The target is RNA polymerase subunit sigma: MLNKIRKQKIGDKEYSFKMTNRTIRKIDEKYGNYGSVIYGLMEGQQFYTNALRLVSMCCVDKEKVLINKEENTYEEKIKEWDIEELENVITGQQYQEITNLAVELYIDYMGLNKNNEEETKNKEAKKEKN

The starting minibinder is: SYRFRDFLRRQADVLDDLVDGMPDDVDDPEALLEFAQEFAEEQGKPKFLFFARMFEVILKENPSNAEVIKEFMLEHRAEYRARVAA

Backbone model:
Amino acid sequence: MLNKIRKQKIGDKEYSFKMTNRTIRKIDEKYGNYGSVIYGLMEGQQFYTNALRLVSMCCVDKEKVLINKEENTYEEKIKEWDIEELENVITGQQYQEITNLAVELYIDYMGLNKNNEEETKNKEAKKEKN
Amino acid sequence: SYRFRDFLRRQADVLDDLVDGMPDDVDDPEALLEFAQEFAEEQGKPKFLFFARMFEVILKENPSNAEVIKEFMLEHRAEYRARVAA
Repeated sequence: MLNKIRKQKIGDKEYSFKMTNRTIRKIDEKYGNYGSVIYGLMEGQQFYTNALRLVSMCCVDKEKVLINKEENTYEEKIKEWDIEELENVITGQQYQEITNLAVELYIDYMGLNKNNEEETKNKEAKKEKN
Repeated sequence: SYRFRDFLRRQADVLDDLVDGMPDDVDDPEALLEFAQEFAEEQGKPKFLFFARMFEVILKENPSNAEVIKEFMLEHRAEYRARVAA
């Protein structure tokens, strides 16, 4: 579960996705507030847009990015998308798939399909001093 | 208790709407999933798509959650009906 990687085709290429703590930082940096993105997704406010925002920062694949065209110098960076870039390359079917993927990634990250005994709250190991 | 139960309790207004529309005889996880999907489509409310998809993922990933989800939803419906009747 913690190592679950989900696959999604974007345009004609398949990518690997996992929501991580990095996703939260990247969303905060680019969109100003992670809470607004995830809350909007859960409440259906700008559902499609917020699904794209979340998924755009969840890719785990790396790609080479040209950083100096005069020297032909590249750097490996984790793949991210601008929303307009995604909109231009995905099909309508892929858009629907991405909305489903956003929910799956969040469930995986939050561990919502686990009971409290499996990872963060074990009844036997819950002897925390408060 | 399961993490999804704690999460769902914090979403009380969505759960109230869902259980209000839920058929009285829902005691099957597949029926619950079908209802949530149809309800989301009829109401045009994407937030029910989120919950329908969440249930599908949770059931597929861990089938033992079926009884937990059923018991939680029936319990919430009973609590909701008690509030509305008062």

All structures and binding effects here are computed predictions, not measurements.

## Trial 1: V57Y/E61L

On binder helix 3, V57 rests against target E104 and I107, while E61 forms salt bridges with target K4 and R6. With V57Y/E61L in place, predicted engagement is far worse than for the parent, here the starting design. No reliable pose emerges. Lost charge pairing and tyrosine's bulk are both plausible causes.

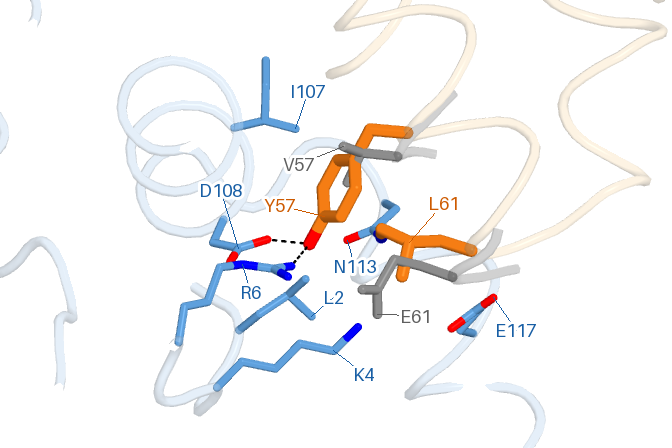
V57Y/E61L near target K4, R6, I107 and D108, with old side chains gray, new ones orange and target residues blue. Here and below, any dashes link polar atoms that lie close in one sampled model; the text follows the consensus of the predictions, so the two can differ.

## Trial 2: F50Y/I58L

Also on helix 3, F50 sits against target M42, V103 and Y106, and I58 against target L112 and N113. The F50Y/I58L change is predicted to hurt binding badly. The binder cannot be placed with confidence. A hydroxyl may be costly to bury in that greasy patch, though leucine's different branching could also matter.

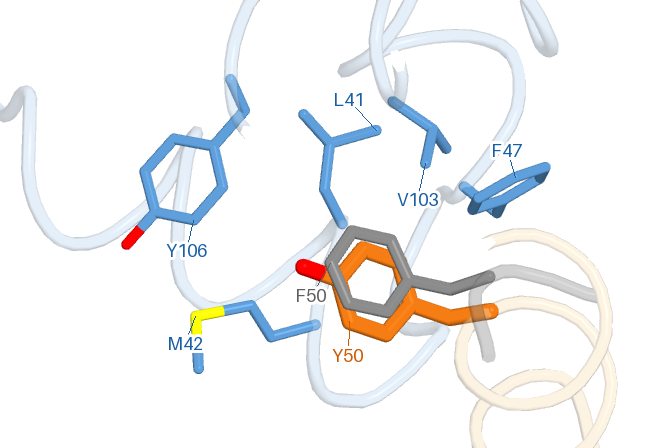
F50Y among target L41, M42, F47, V103 and Y106.

## Trial 3: F7D/R53V

F7 on helix 1 contacts target M42, Y106 and L112. R53 on helix 3 lies along target N100 and V103 and pairs with E104. As a variant of the parent, F7D/R53V is expected to be a far weaker binder. Its pose is uncertain. A carboxylate facing hydrophobic residues is a likely problem, but shortening the arginine may contribute.

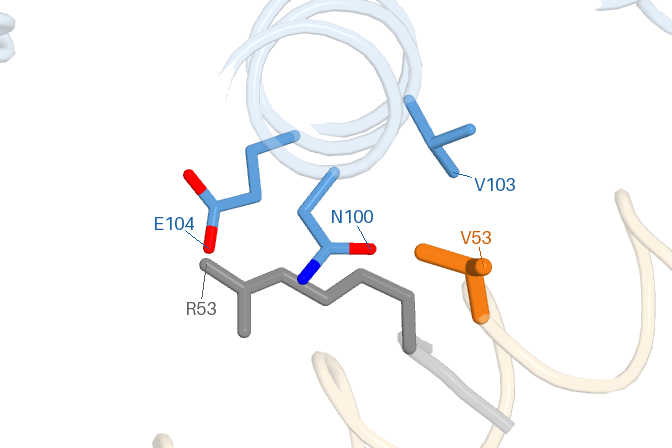
R53V beside target N100, V103 and E104.

## Trial 4: R53H/S64E

This trial replaces R53, with its salt bridge to target E104, and S64 on helix 4, which has no stable target contact. For R53H/S64E, the modelled interface binds better, and this becomes the parent.

H53 hydrogen-bonds to target N100 and packs against F47 and V103, while binder E64 comes near the like-charged target E118. The new histidine contacts may offset the lost salt bridge, but neither mutation can be credited separately.

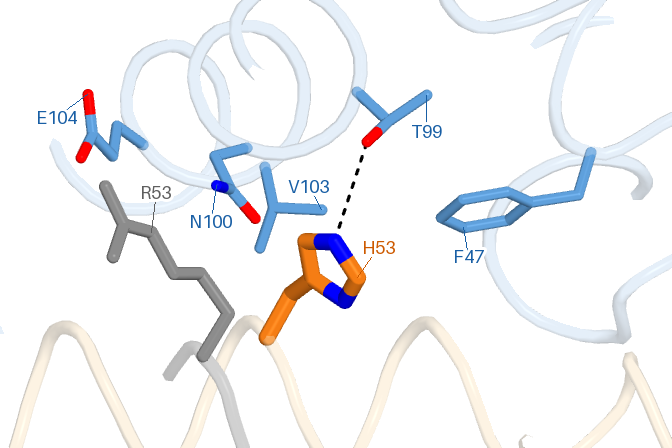
R53H with target F47, T99, N100, V103 and E104.

## Trial 5: I58F

In the new parent, I58 only grazes target I107 and L112. Predicted affinity after I58F is sharply reduced. F58 packs against target I107, L112 and N113, and binder H53 picks up target T99, so the contacts don't explain the loss. The ring may carry a steric cost.

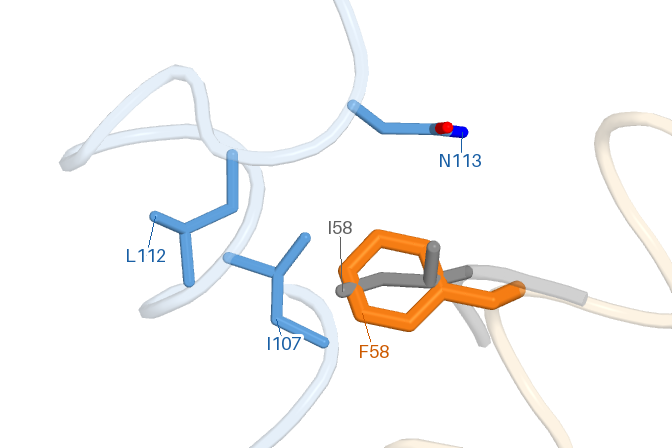
I58F next to target I107, L112 and N113.

## Trial 6: F4W/M54W

F4 on helix 1 leans on target L112, and M54 on helix 3 on target I107. With F4W/M54W in place, the target is expected to be engaged far worse than by the parent. There is no dependable pose. Both sites stay hydrophobic, which suggests that at least one lacks room for tryptophan.

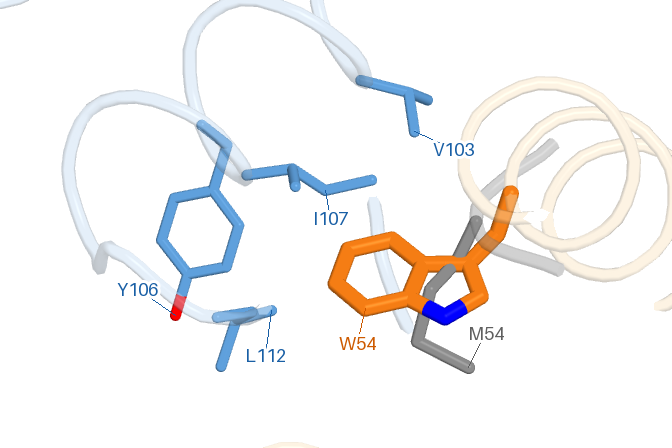
M54W near target V103, Y106, I107 and L112.

## Trial 7: R3Y/E61M

R3 on helix 1 touches target M110. Binder E61 pairs with target K4 and R6, hydrogen-bonds to N113 and sits near the acidic D108. The R3Y/E61M change severely hurts computed binding, and the complex is left poorly defined. As in trial 1, losing the carboxylate is a reasonable suspect, but both trials include another mutation.

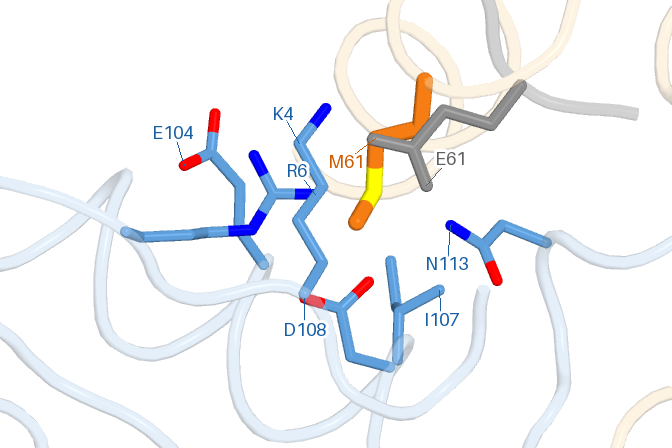
E61M with target K4, R6, D108 and N113.

## Trial 8: V57K

The parent's V57 packs against target E104. The V57K variant is predicted to be a far weaker binder, and it has no convincing pose. Although lysine could in principle pair with E104, this spot probably suits a compact nonpolar side chain better than a long charged one.

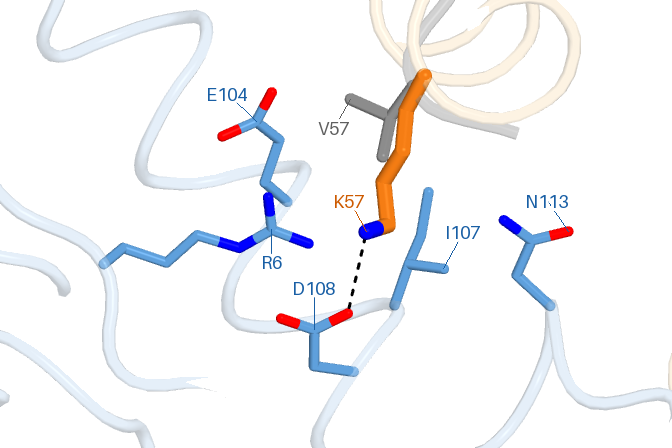
V57K near target R6, E104, I107 and D108.

## Trial 9: P46D/F50S

P46, early in helix 3, contacts target G44, while F50 nestles among target L41, M42, V103 and Y106. For P46D/F50S, the modelled interface binds far worse. The new contacts cannot be read reliably. Serine would leave the hydrophobic patch largely unfilled, and aspartate may add its own penalty.

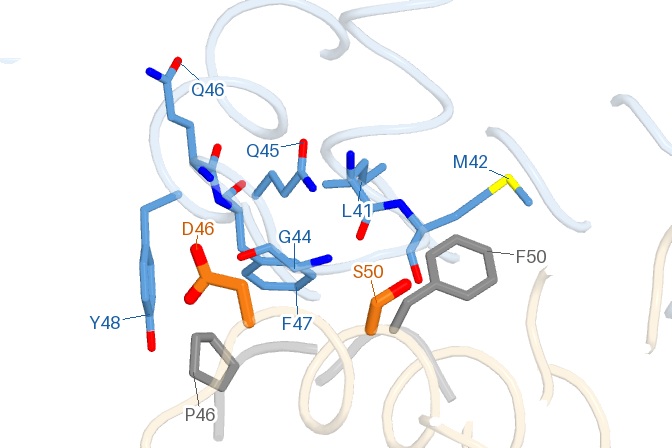
P46D/F50S overlaid on the parent's pose, with target L41, M42, G44 and F47.

## Trial 10: F50N/V57L

Here F50 is replaced at that same patch, along with V57, which lies against target E104. Expected affinity after F50N/V57L is greatly reduced, and no clear binding mode appears. A polar amide is probably a poor substitute for the ring, although the larger leucine cannot be cleared of blame.

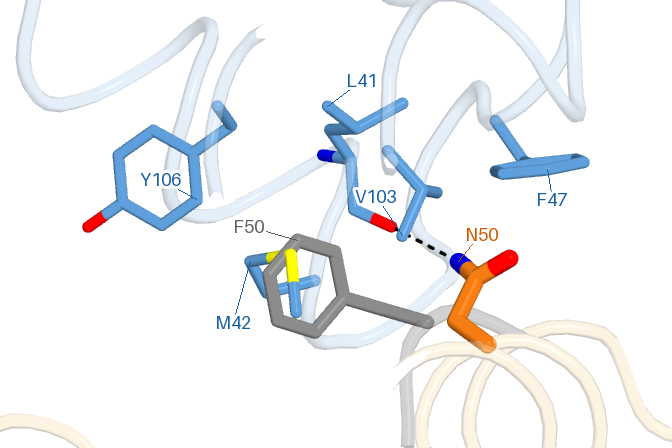
F50N among target L41, M42, F47, V103 and Y106.

## Trial 11: F50M

This mutation isolates F50 and its packing with target L41, M42, V103 and Y106. With F50M in place, predicted engagement is worse than for the parent.

M50 keeps target M42 and V103 and adds F47, but loses L41 and Y106. Binder L49 also loses target F47. Elsewhere, binder K47 gains a salt bridge to target E43, binder M54 reaches target V103, and binder N65 hydrogen-bonds to the target N113 backbone. These gains apparently cannot replace the fit of the flat ring.

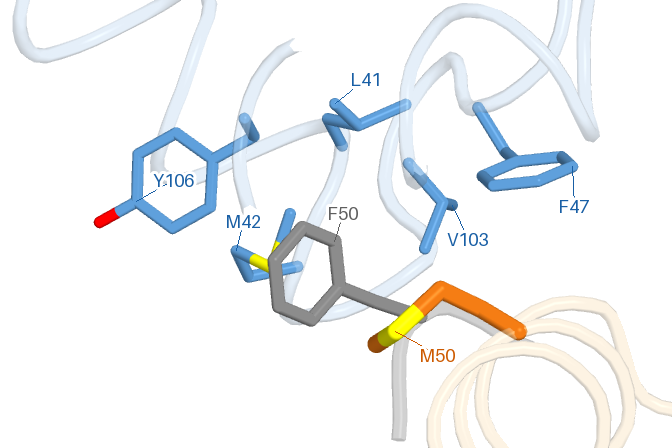
F50M facing target L41, M42, F47, V103 and Y106.

## Trial 12: K47L/I58W

Both helix 3 residues make only light contact, K47 with target M42, E43 and G44, and I58 with target I107 and L112. The K47L/I58W change is predicted to hurt binding greatly. No trustworthy pose results. Given I58F, an oversized ring at position 58 is a plausible cause, with K47L's share unknown.

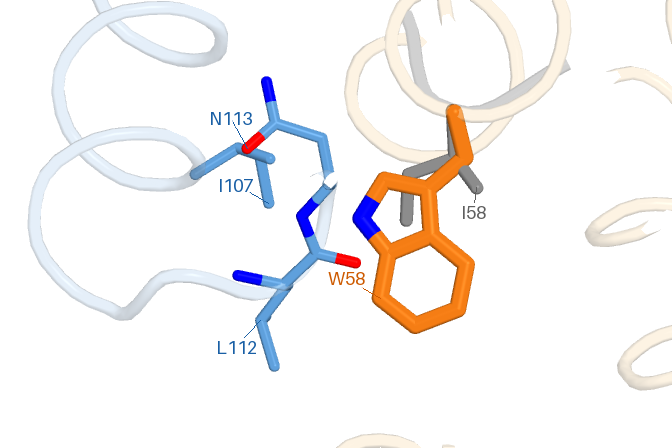
I58W overlaid on the parent's pose, beside target I107, L112 and N113.

## Trial 13: P46H/H53R

P46 rests on target G44, while H53 contacts target F47 and V103 and hydrogen-bonds to N100. As a variant of the parent, P46H/H53R is a stronger predicted binder, and it is carried forward.

H46 just brushes target G44 and Y48. The restored R53 keeps the hydrogen bond to target N100 and the packing with V103, so the contacts offer no obvious explanation. The parent now differs from the start by P46H/S64E, meaning histidine at 53 is not required to outrank it.

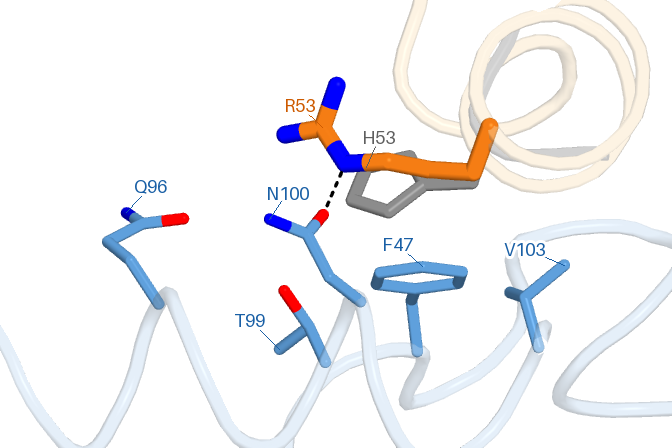
H53R with target F47, Q96, T99, N100 and V103.

## Trial 14: N65Q/I69V

On helix 4, N65 hydrogen-bonds to target N116 and the L112 backbone, while I69 has no persistent target contact. For N65Q/I69V, the computed interface binds worse. Q65 merely skims target L112 and K114, V69 still makes no lasting contact, and binder H46 settles against target G44. The longer amide may miss the hydrogen-bond geometry, though I69V could affect the binder's own packing.

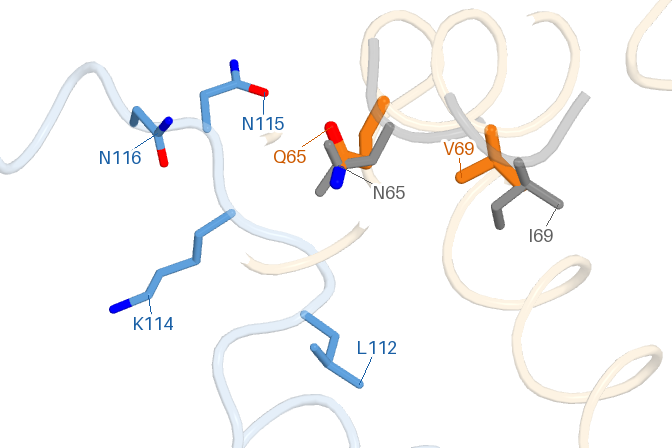
N65Q/I69V with target L112, K114, N115 and N116.

## Trial 15: P63L

P63 begins helix 4 and does not consistently touch the target. Predicted affinity after P63L is much reduced, and the pose becomes uncertain. Direct contacts don't account for this. Proline may help set the turn that positions binder E61 and N65.

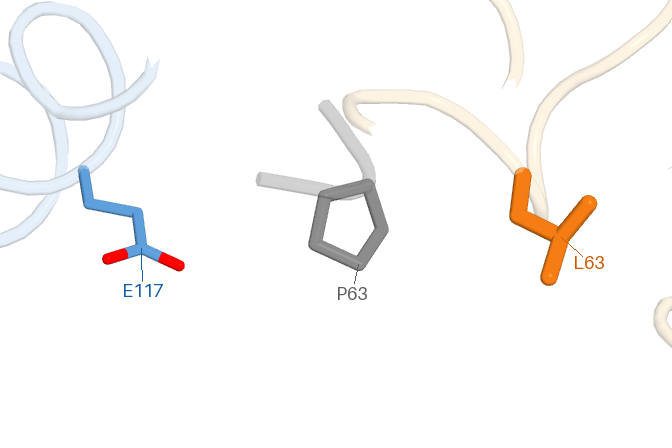
P63L overlaid on the parent's pose, with target E117.

## Trial 16: F4L

F4 on helix 1 packs against target L112. With F4L in place, the target is predicted to be engaged better than by the parent, so the mutation is kept. L4 retains that contact, binder N65 gains a hydrogen bond to target N113, and binder E61 comes near the like-charged target E104. The smaller hydrophobe may let the target loop settle more comfortably.

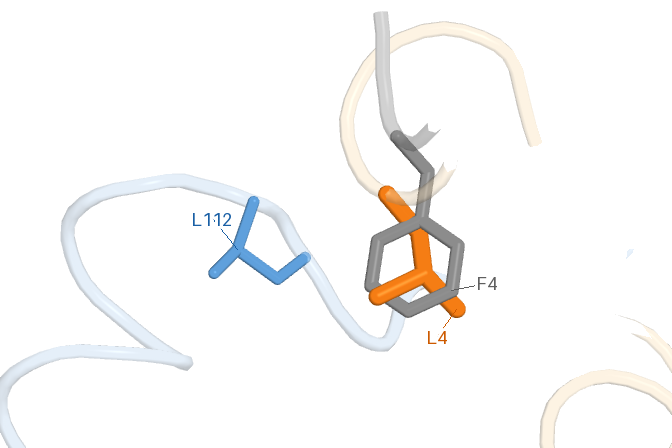
F4L against target L112.

## What the predictions favor

The best design overall carries F4L/P46H/S64E and ranks far above the start in predicted binding, with a confidently modelled interface: SYRLRDFLRRQADVLDDLVDGMPDDVDDPEALLEFAQEFAEEQGKHKFLFFARMFEVILKENPENAEVIKEFMLEHRAEYRARVAA

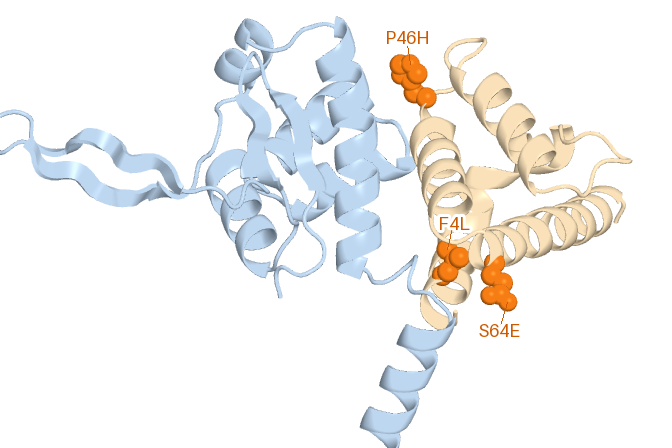
The final complex, with the target pale blue, the binder pale orange and side chains that differ from the start as orange spheres.

Binder helix 3 carries most of the interface. The predictions favor phenylalanine at 50 against target L41, M42, V103 and Y106, with binder F7, L49 and M54 supplying further hydrophobic contact. They also favor modest aliphatic side chains: leucine at 4, valine at 57 and isoleucine at 58, along the target stretch from E104 to N113.

Around that core, arginine or histidine at 53 can hydrogen-bond to target N100. Glutamate at 61 pairs with target K4 and R6, and asparagines at 62 and 65 hydrogen-bond to the target loop around N113. These polar preferences rest on modelled contacts and paired mutations, and H46 and E64 are likewise never tested alone.

The predictions argue against replacing binder F50 or P63, putting lysine at 57, or placing an aromatic ring at 58. Less directly, they disfavor removing the acid at 61, adding charge at 7, or introducing tryptophans at 4 and 54 together.